# Variants of a minibinder against FliE

Our target is the flagellar hook-basal body complex protein FliE, from Bacillota.

Target sequence: MEIKTIGAENLLSPWDKEVENTVKEGKRQFSEILNNALDNVNRLQLESDEYRNLLITGEIDNLHDVTIAQEKANIALQLTLSIRNKILEAYREIMRMQI

Starting binder: MSKKEKTLAKIKRLKRIYRKVIKEVDKTTKEYIKKNKSVDMEIVLQIVREMVEDFKEFYLIELRILLKKAAQ

Nothing here is measured in a lab: the structures, and the effect of every mutation, are computed predictions.

## I22Y and L66R

We begin with a mutation in each binder helix. I22, in the first, has no stable contact with FliE, while L66, in the second, grazes target M97.

Predicted binding is essentially unchanged. Y22 finds no partner either, while R66 meets target I99 and hydrogen-bonds to the backbone of Q98. New contacts, then, need not bring a gain. The starting sequence remains our working design, the one we build on.

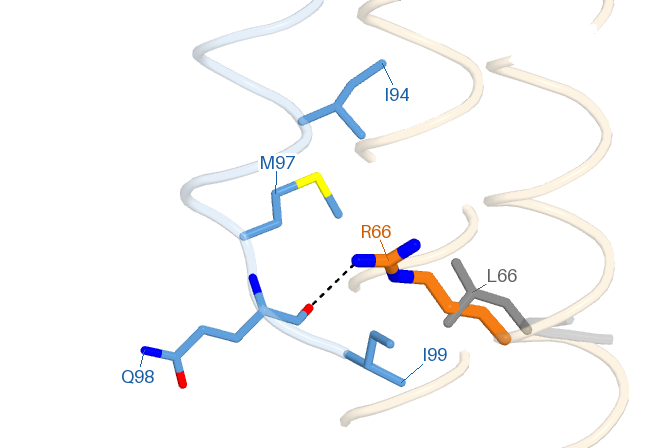
L66R near target M97, Q98 and I99, with the old side chain gray, the new one orange and target residues blue. Here and below, any dashes link polar atoms that lie close in one sampled model; a bond that most other predictions lack is treated as absent in the text.

## V44L and L66K

Now binder L66 becomes lysine, and V44, which rests against target A76 and L79, becomes leucine.

This leaves predicted binding about the same. The leucine trades target L79 for I75, and the lysine only skims M97 and Q98. We keep neither.

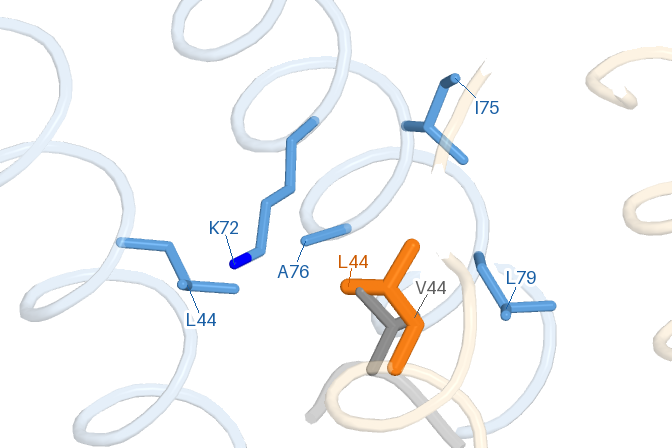
V44L beside target I75, A76 and L79.

## T28Y

In the binder's first helix, T28 lies against target I83 and K86. What happens with tyrosine there?

Predicted binding is reduced. The ring touches target S82 and K86 but loses I83, and binder V21 and M51 also lose contacts. Its bulk may disturb the fit between the helices, so threonine stays.

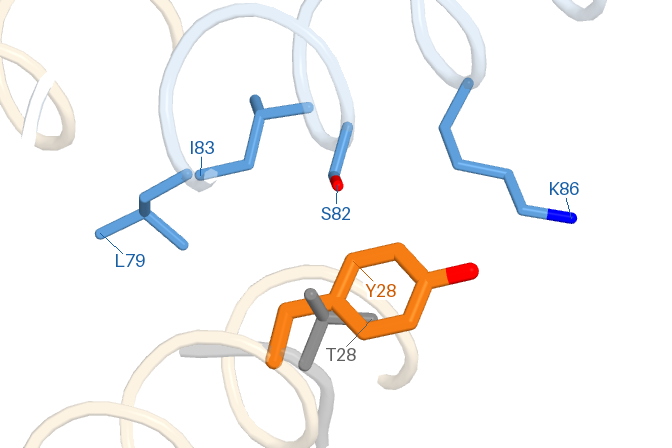
T28Y with target S82, I83 and K86.

## D54G

In the second helix, binder D54 holds a negative charge against target I33. Glycine removes that side chain.

Predicted binding is improved, and D54G joins the working design. The glycine only brushes target F30 and I33, but binder I47 now reaches target T80, and binder M51 reaches target L34. Plausibly, removing a carboxylate from this greasy surface spares the cost of stripping away its water.

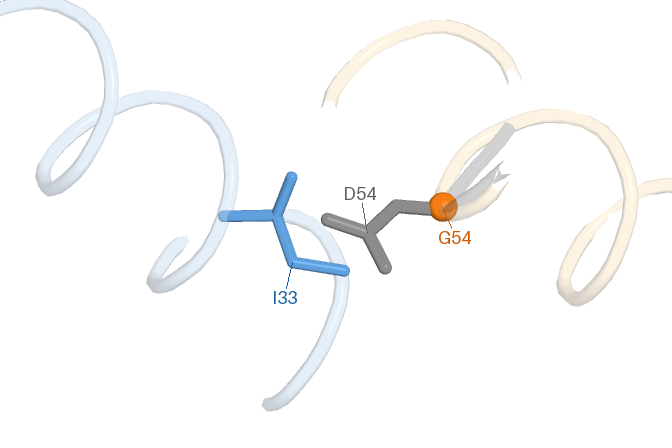
D54G next to target I33.

## V44I and E62I

Next come two isoleucines. Binder V44 touches target A76 and L79, and binder E62 hydrogen-bonds to target Q98.

Together they improve predicted binding, and both are carried forward. Binder I44 sits against target I75 and A76, while I62 exchanges the hydrogen bond for contact with target I94 and I99. Binder K10 and K69 also gain backbone hydrogen bonds to the target's tail. Added nonpolar contact is a likely reason, though we cannot credit either mutation alone.

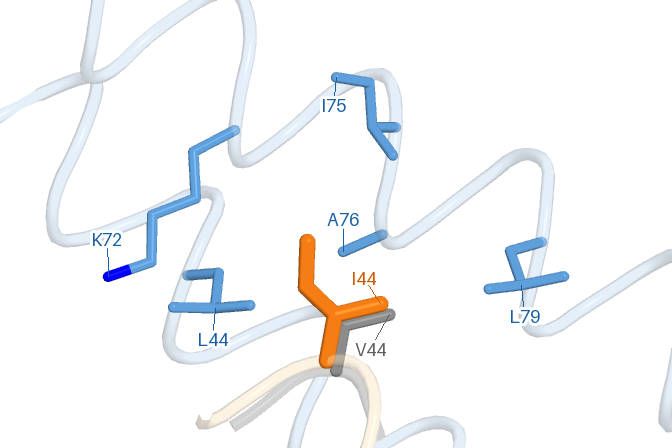
V44I among target I75, A76 and L79.

## K68V

Near the binder's end, K68 leans on target W15 in the working design. Here it becomes valine.

We see no real change in predicted binding. Valine also touches W15, suggesting that this contact needs no charge. We retain lysine.

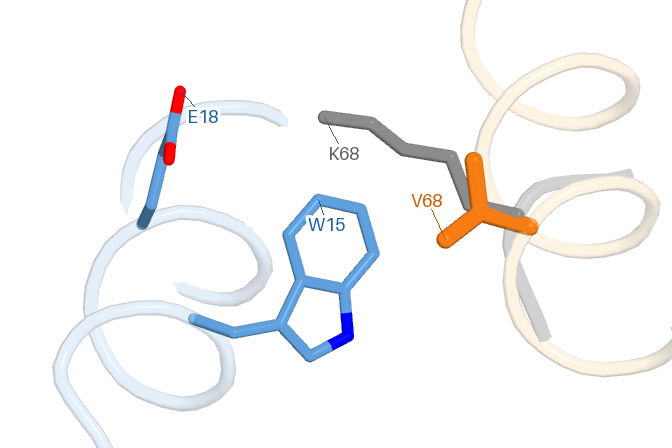
K68V with target W15 and E18.

## T28I and Y32W

This design enlarges two first-helix residues: T28, against target I83 and K86, and Y32, against target Q78 and L79.

Predicted binding holds level, and neither is adopted. Both keep their partners, and tryptophan adds target I75. Isoleucine, branched like threonine, may fit position 28 more easily than tyrosine does.

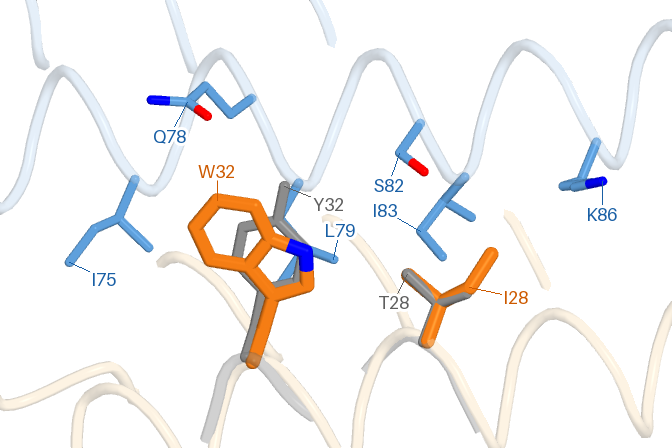
T28I and Y32W along target I75, Q78, L79, I83 and K86.

## L14K

Binder L14 makes a nonpolar contact with target I94. Suppose we make it lysine.

Predicted binding is about unchanged. The lysine lies along target I94 and M97 and hydrogen-bonds to their backbones, so its carbon chain probably stands in for leucine. The working design keeps L14.

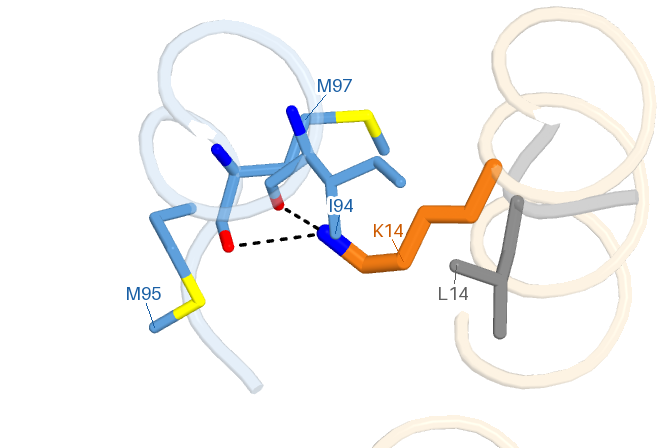
L14K beside target I94 and M97.

## K69L

Binder K69 donates a hydrogen bond to the backbone of target I99, something a leucine side chain cannot do.

The swap makes little difference to predicted binding and is set aside. Leucine contacts target W15 instead; either that compensates, or the bond contributes little.

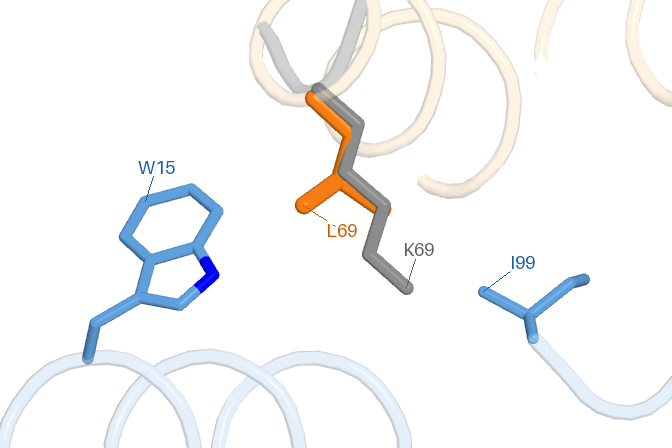
K69L with target W15 and I99.

## K10L and V52I

Binder K10 touches target M97 and bonds to the Q98 backbone, while binder V52 hardly reaches target I87. They become leucine and isoleucine.

Again, predicted binding stays about level. L10 keeps the M97 contact without the hydrogen bond, which seems dispensable, and I52 remains marginal. Neither goes forward.

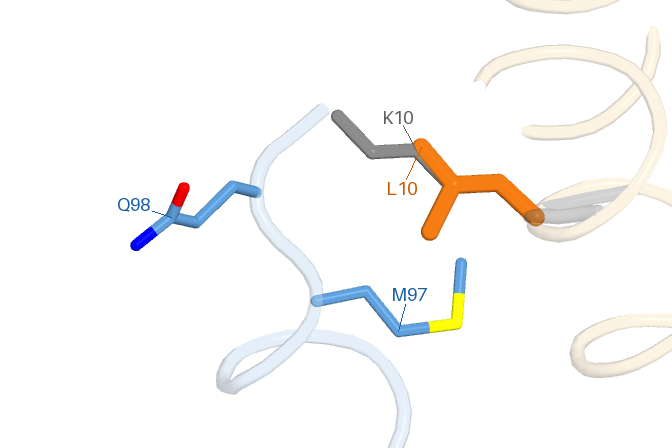
K10L near target M97 and Q98.

## M51E and K68R

Binder M51 nestles among target L34, A37, T80, I83 and R84. It becomes glutamate, while binder K68, on target W15, becomes arginine.

Predicted binding is sharply reduced, and we drop the pair. E51 loses target T80 and I83, whereas R68 keeps W15 and adds a salt bridge to target E18. A charge in a largely nonpolar site is the likelier cause, although the mutations are not tested separately.

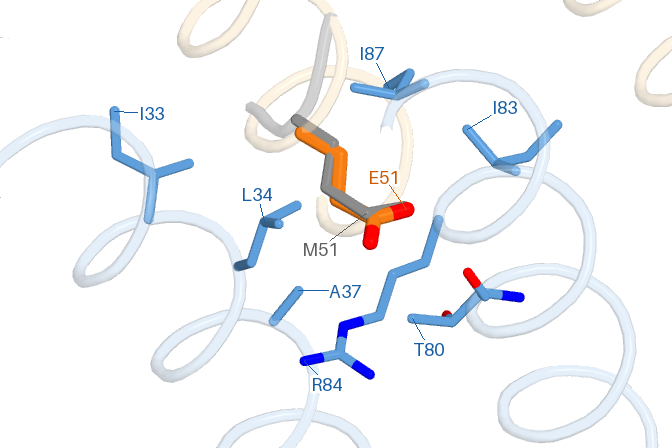
M51E amid target L34, A37, T80, I83 and R84.

## E24P and F55Q

Here proline replaces binder E24, which grazes target K86. Glutamine replaces binder F55, which is surrounded by target F30, I87, A90, Y91 and I94.

The result is a large reduction in predicted binding. Q55 retains only target F30 and I87, P24 has no lasting contact, and binder V21 and T28 lose contacts too. Losing the aromatic ring could explain this, as could proline distorting the first helix. Both are discarded.

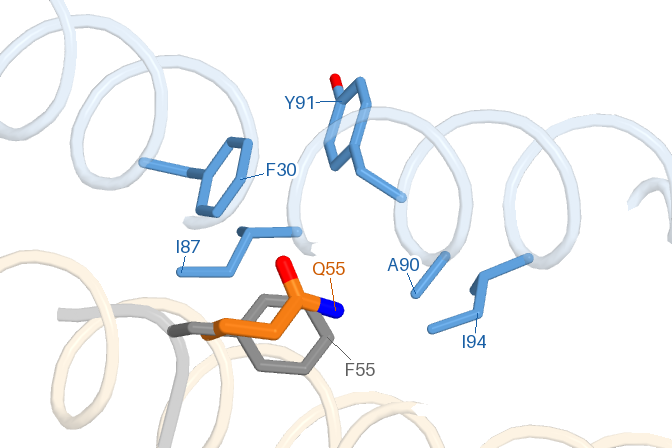
F55Q among target F30, I87, A90, Y91 and I94.

## F58L

One turn along, binder F58 meets target G26, Y91, I94 and M95. We try leucine.

Predicted binding is effectively unchanged. Leucine keeps target G26 and Y91 and picks up F30 in place of I94 and M95, so a smaller hydrophobic residue seems sufficient. F58 stays in the working design.

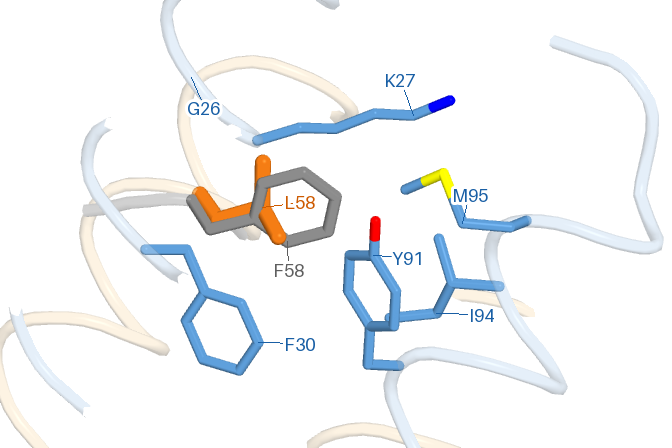
F58L with target G26, F30, Y91, I94 and M95.

## I17N and N36Y

Binder I17 lies across target A90, E93 and I94, and N36, in the binder's loop, touches target I75. They become asparagine and tyrosine.

Predicted binding comes out much the same, so neither is kept. N17 loses target I94 but hydrogen-bonds to the A90 backbone, perhaps an even trade. Y36 still touches target I75.

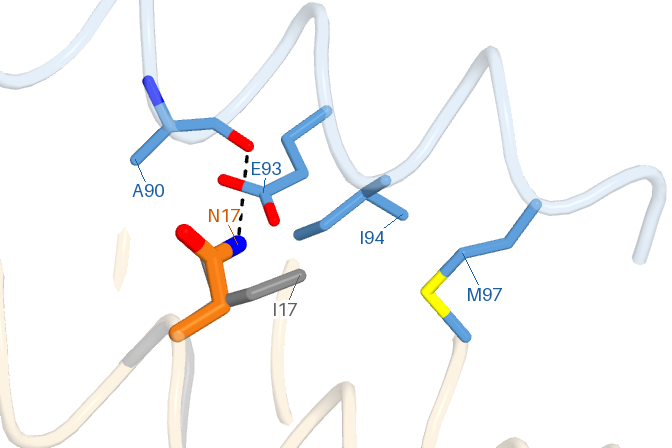
I17N facing target A90, E93 and I94.

## I17V and K69E

Now that same I17 shrinks to valine, and binder K69, bonded to the target's I99 backbone, reverses its charge.

There is no appreciable change in predicted binding. Valine preserves contact with target A90, E93 and I94, while E69 disengages, again suggesting that the tail bond matters little. The working design stands.

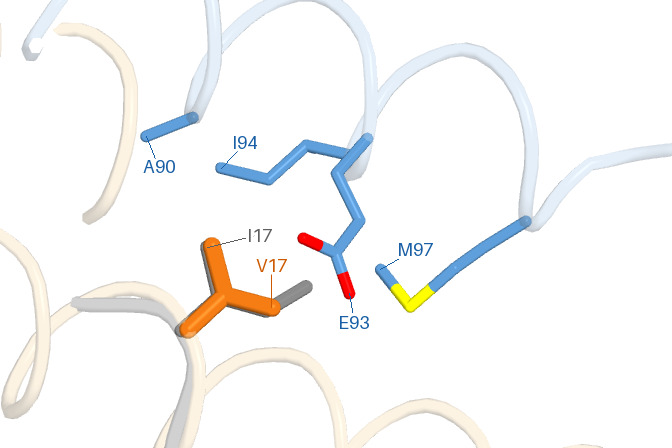
I17V against target A90, E93 and I94.

## M51H and R64K

Histidine replaces binder M51, which spans from target L34 and A37 to T80, I83 and R84. Lysine replaces binder R64, which has no consistent partner in the working design.

Predicted binding is greatly reduced, and we keep neither. K64 is likewise unengaged, while H51 touches target I83, R84 and I87 but loses L34, A37 and T80. The pairing leaves some doubt, but a rigid, polar ring probably cannot bridge these helices as flexible methionine does.

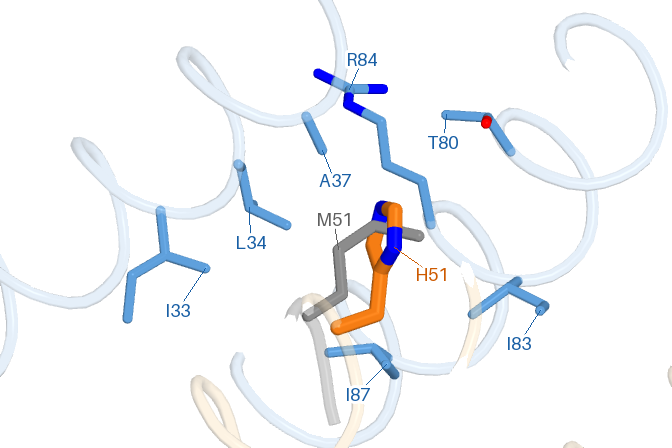
M51H amid target L34, A37, T80, I83, R84 and I87.

## D54G, V44I and E62I together

The best design of the series carries these three mutations, and its predicted binding is greatly improved over the start, with a confidently modelled interface.

Final binder: MSKKEKTLAKIKRLKRIYRKVIKEVDKTTKEYIKKNKSVDMEIILQIVREMVEGFKEFYLIILRILLKKAAQ

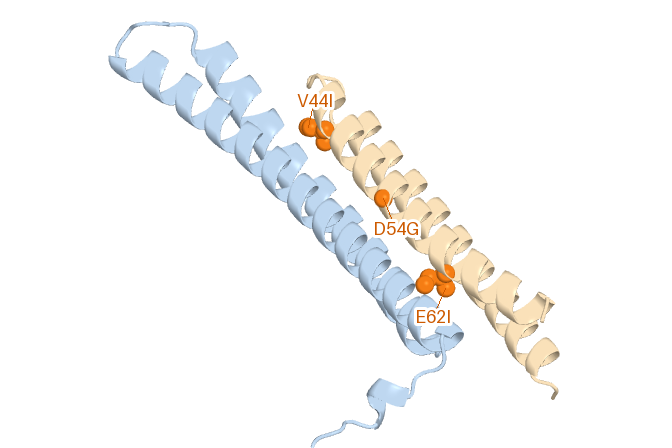
The whole final complex, with FliE pale blue, the binder pale orange, and V44I, D54G and E62I marked by orange spheres.

So what does FliE want from a binder? The predictions favor a long nonpolar face. Binder M51 and F55 appear to anchor it, with a flexible hydrophobic chain between target L34 and I83 and an aromatic ring between target F30 and Y91. That is an inference, since each is only replaced alongside another mutation. Binder I17, V21, V25, I47, V48 and F58 extend the face, with some latitude at 17 and 58.

The predictions also favor glycine over aspartate at binder position 54, isoleucines together at 44 and 62, and a compact, branched residue at 28. Binder positions 10, 14, 66, 68 and 69 tolerate the changes tried, and extra hydrogen bonds to the target's tail bring no evident gain. What the predictions argue against is tyrosine at 28, charged or polar residues at 51 and 55, and possibly proline within the first helix.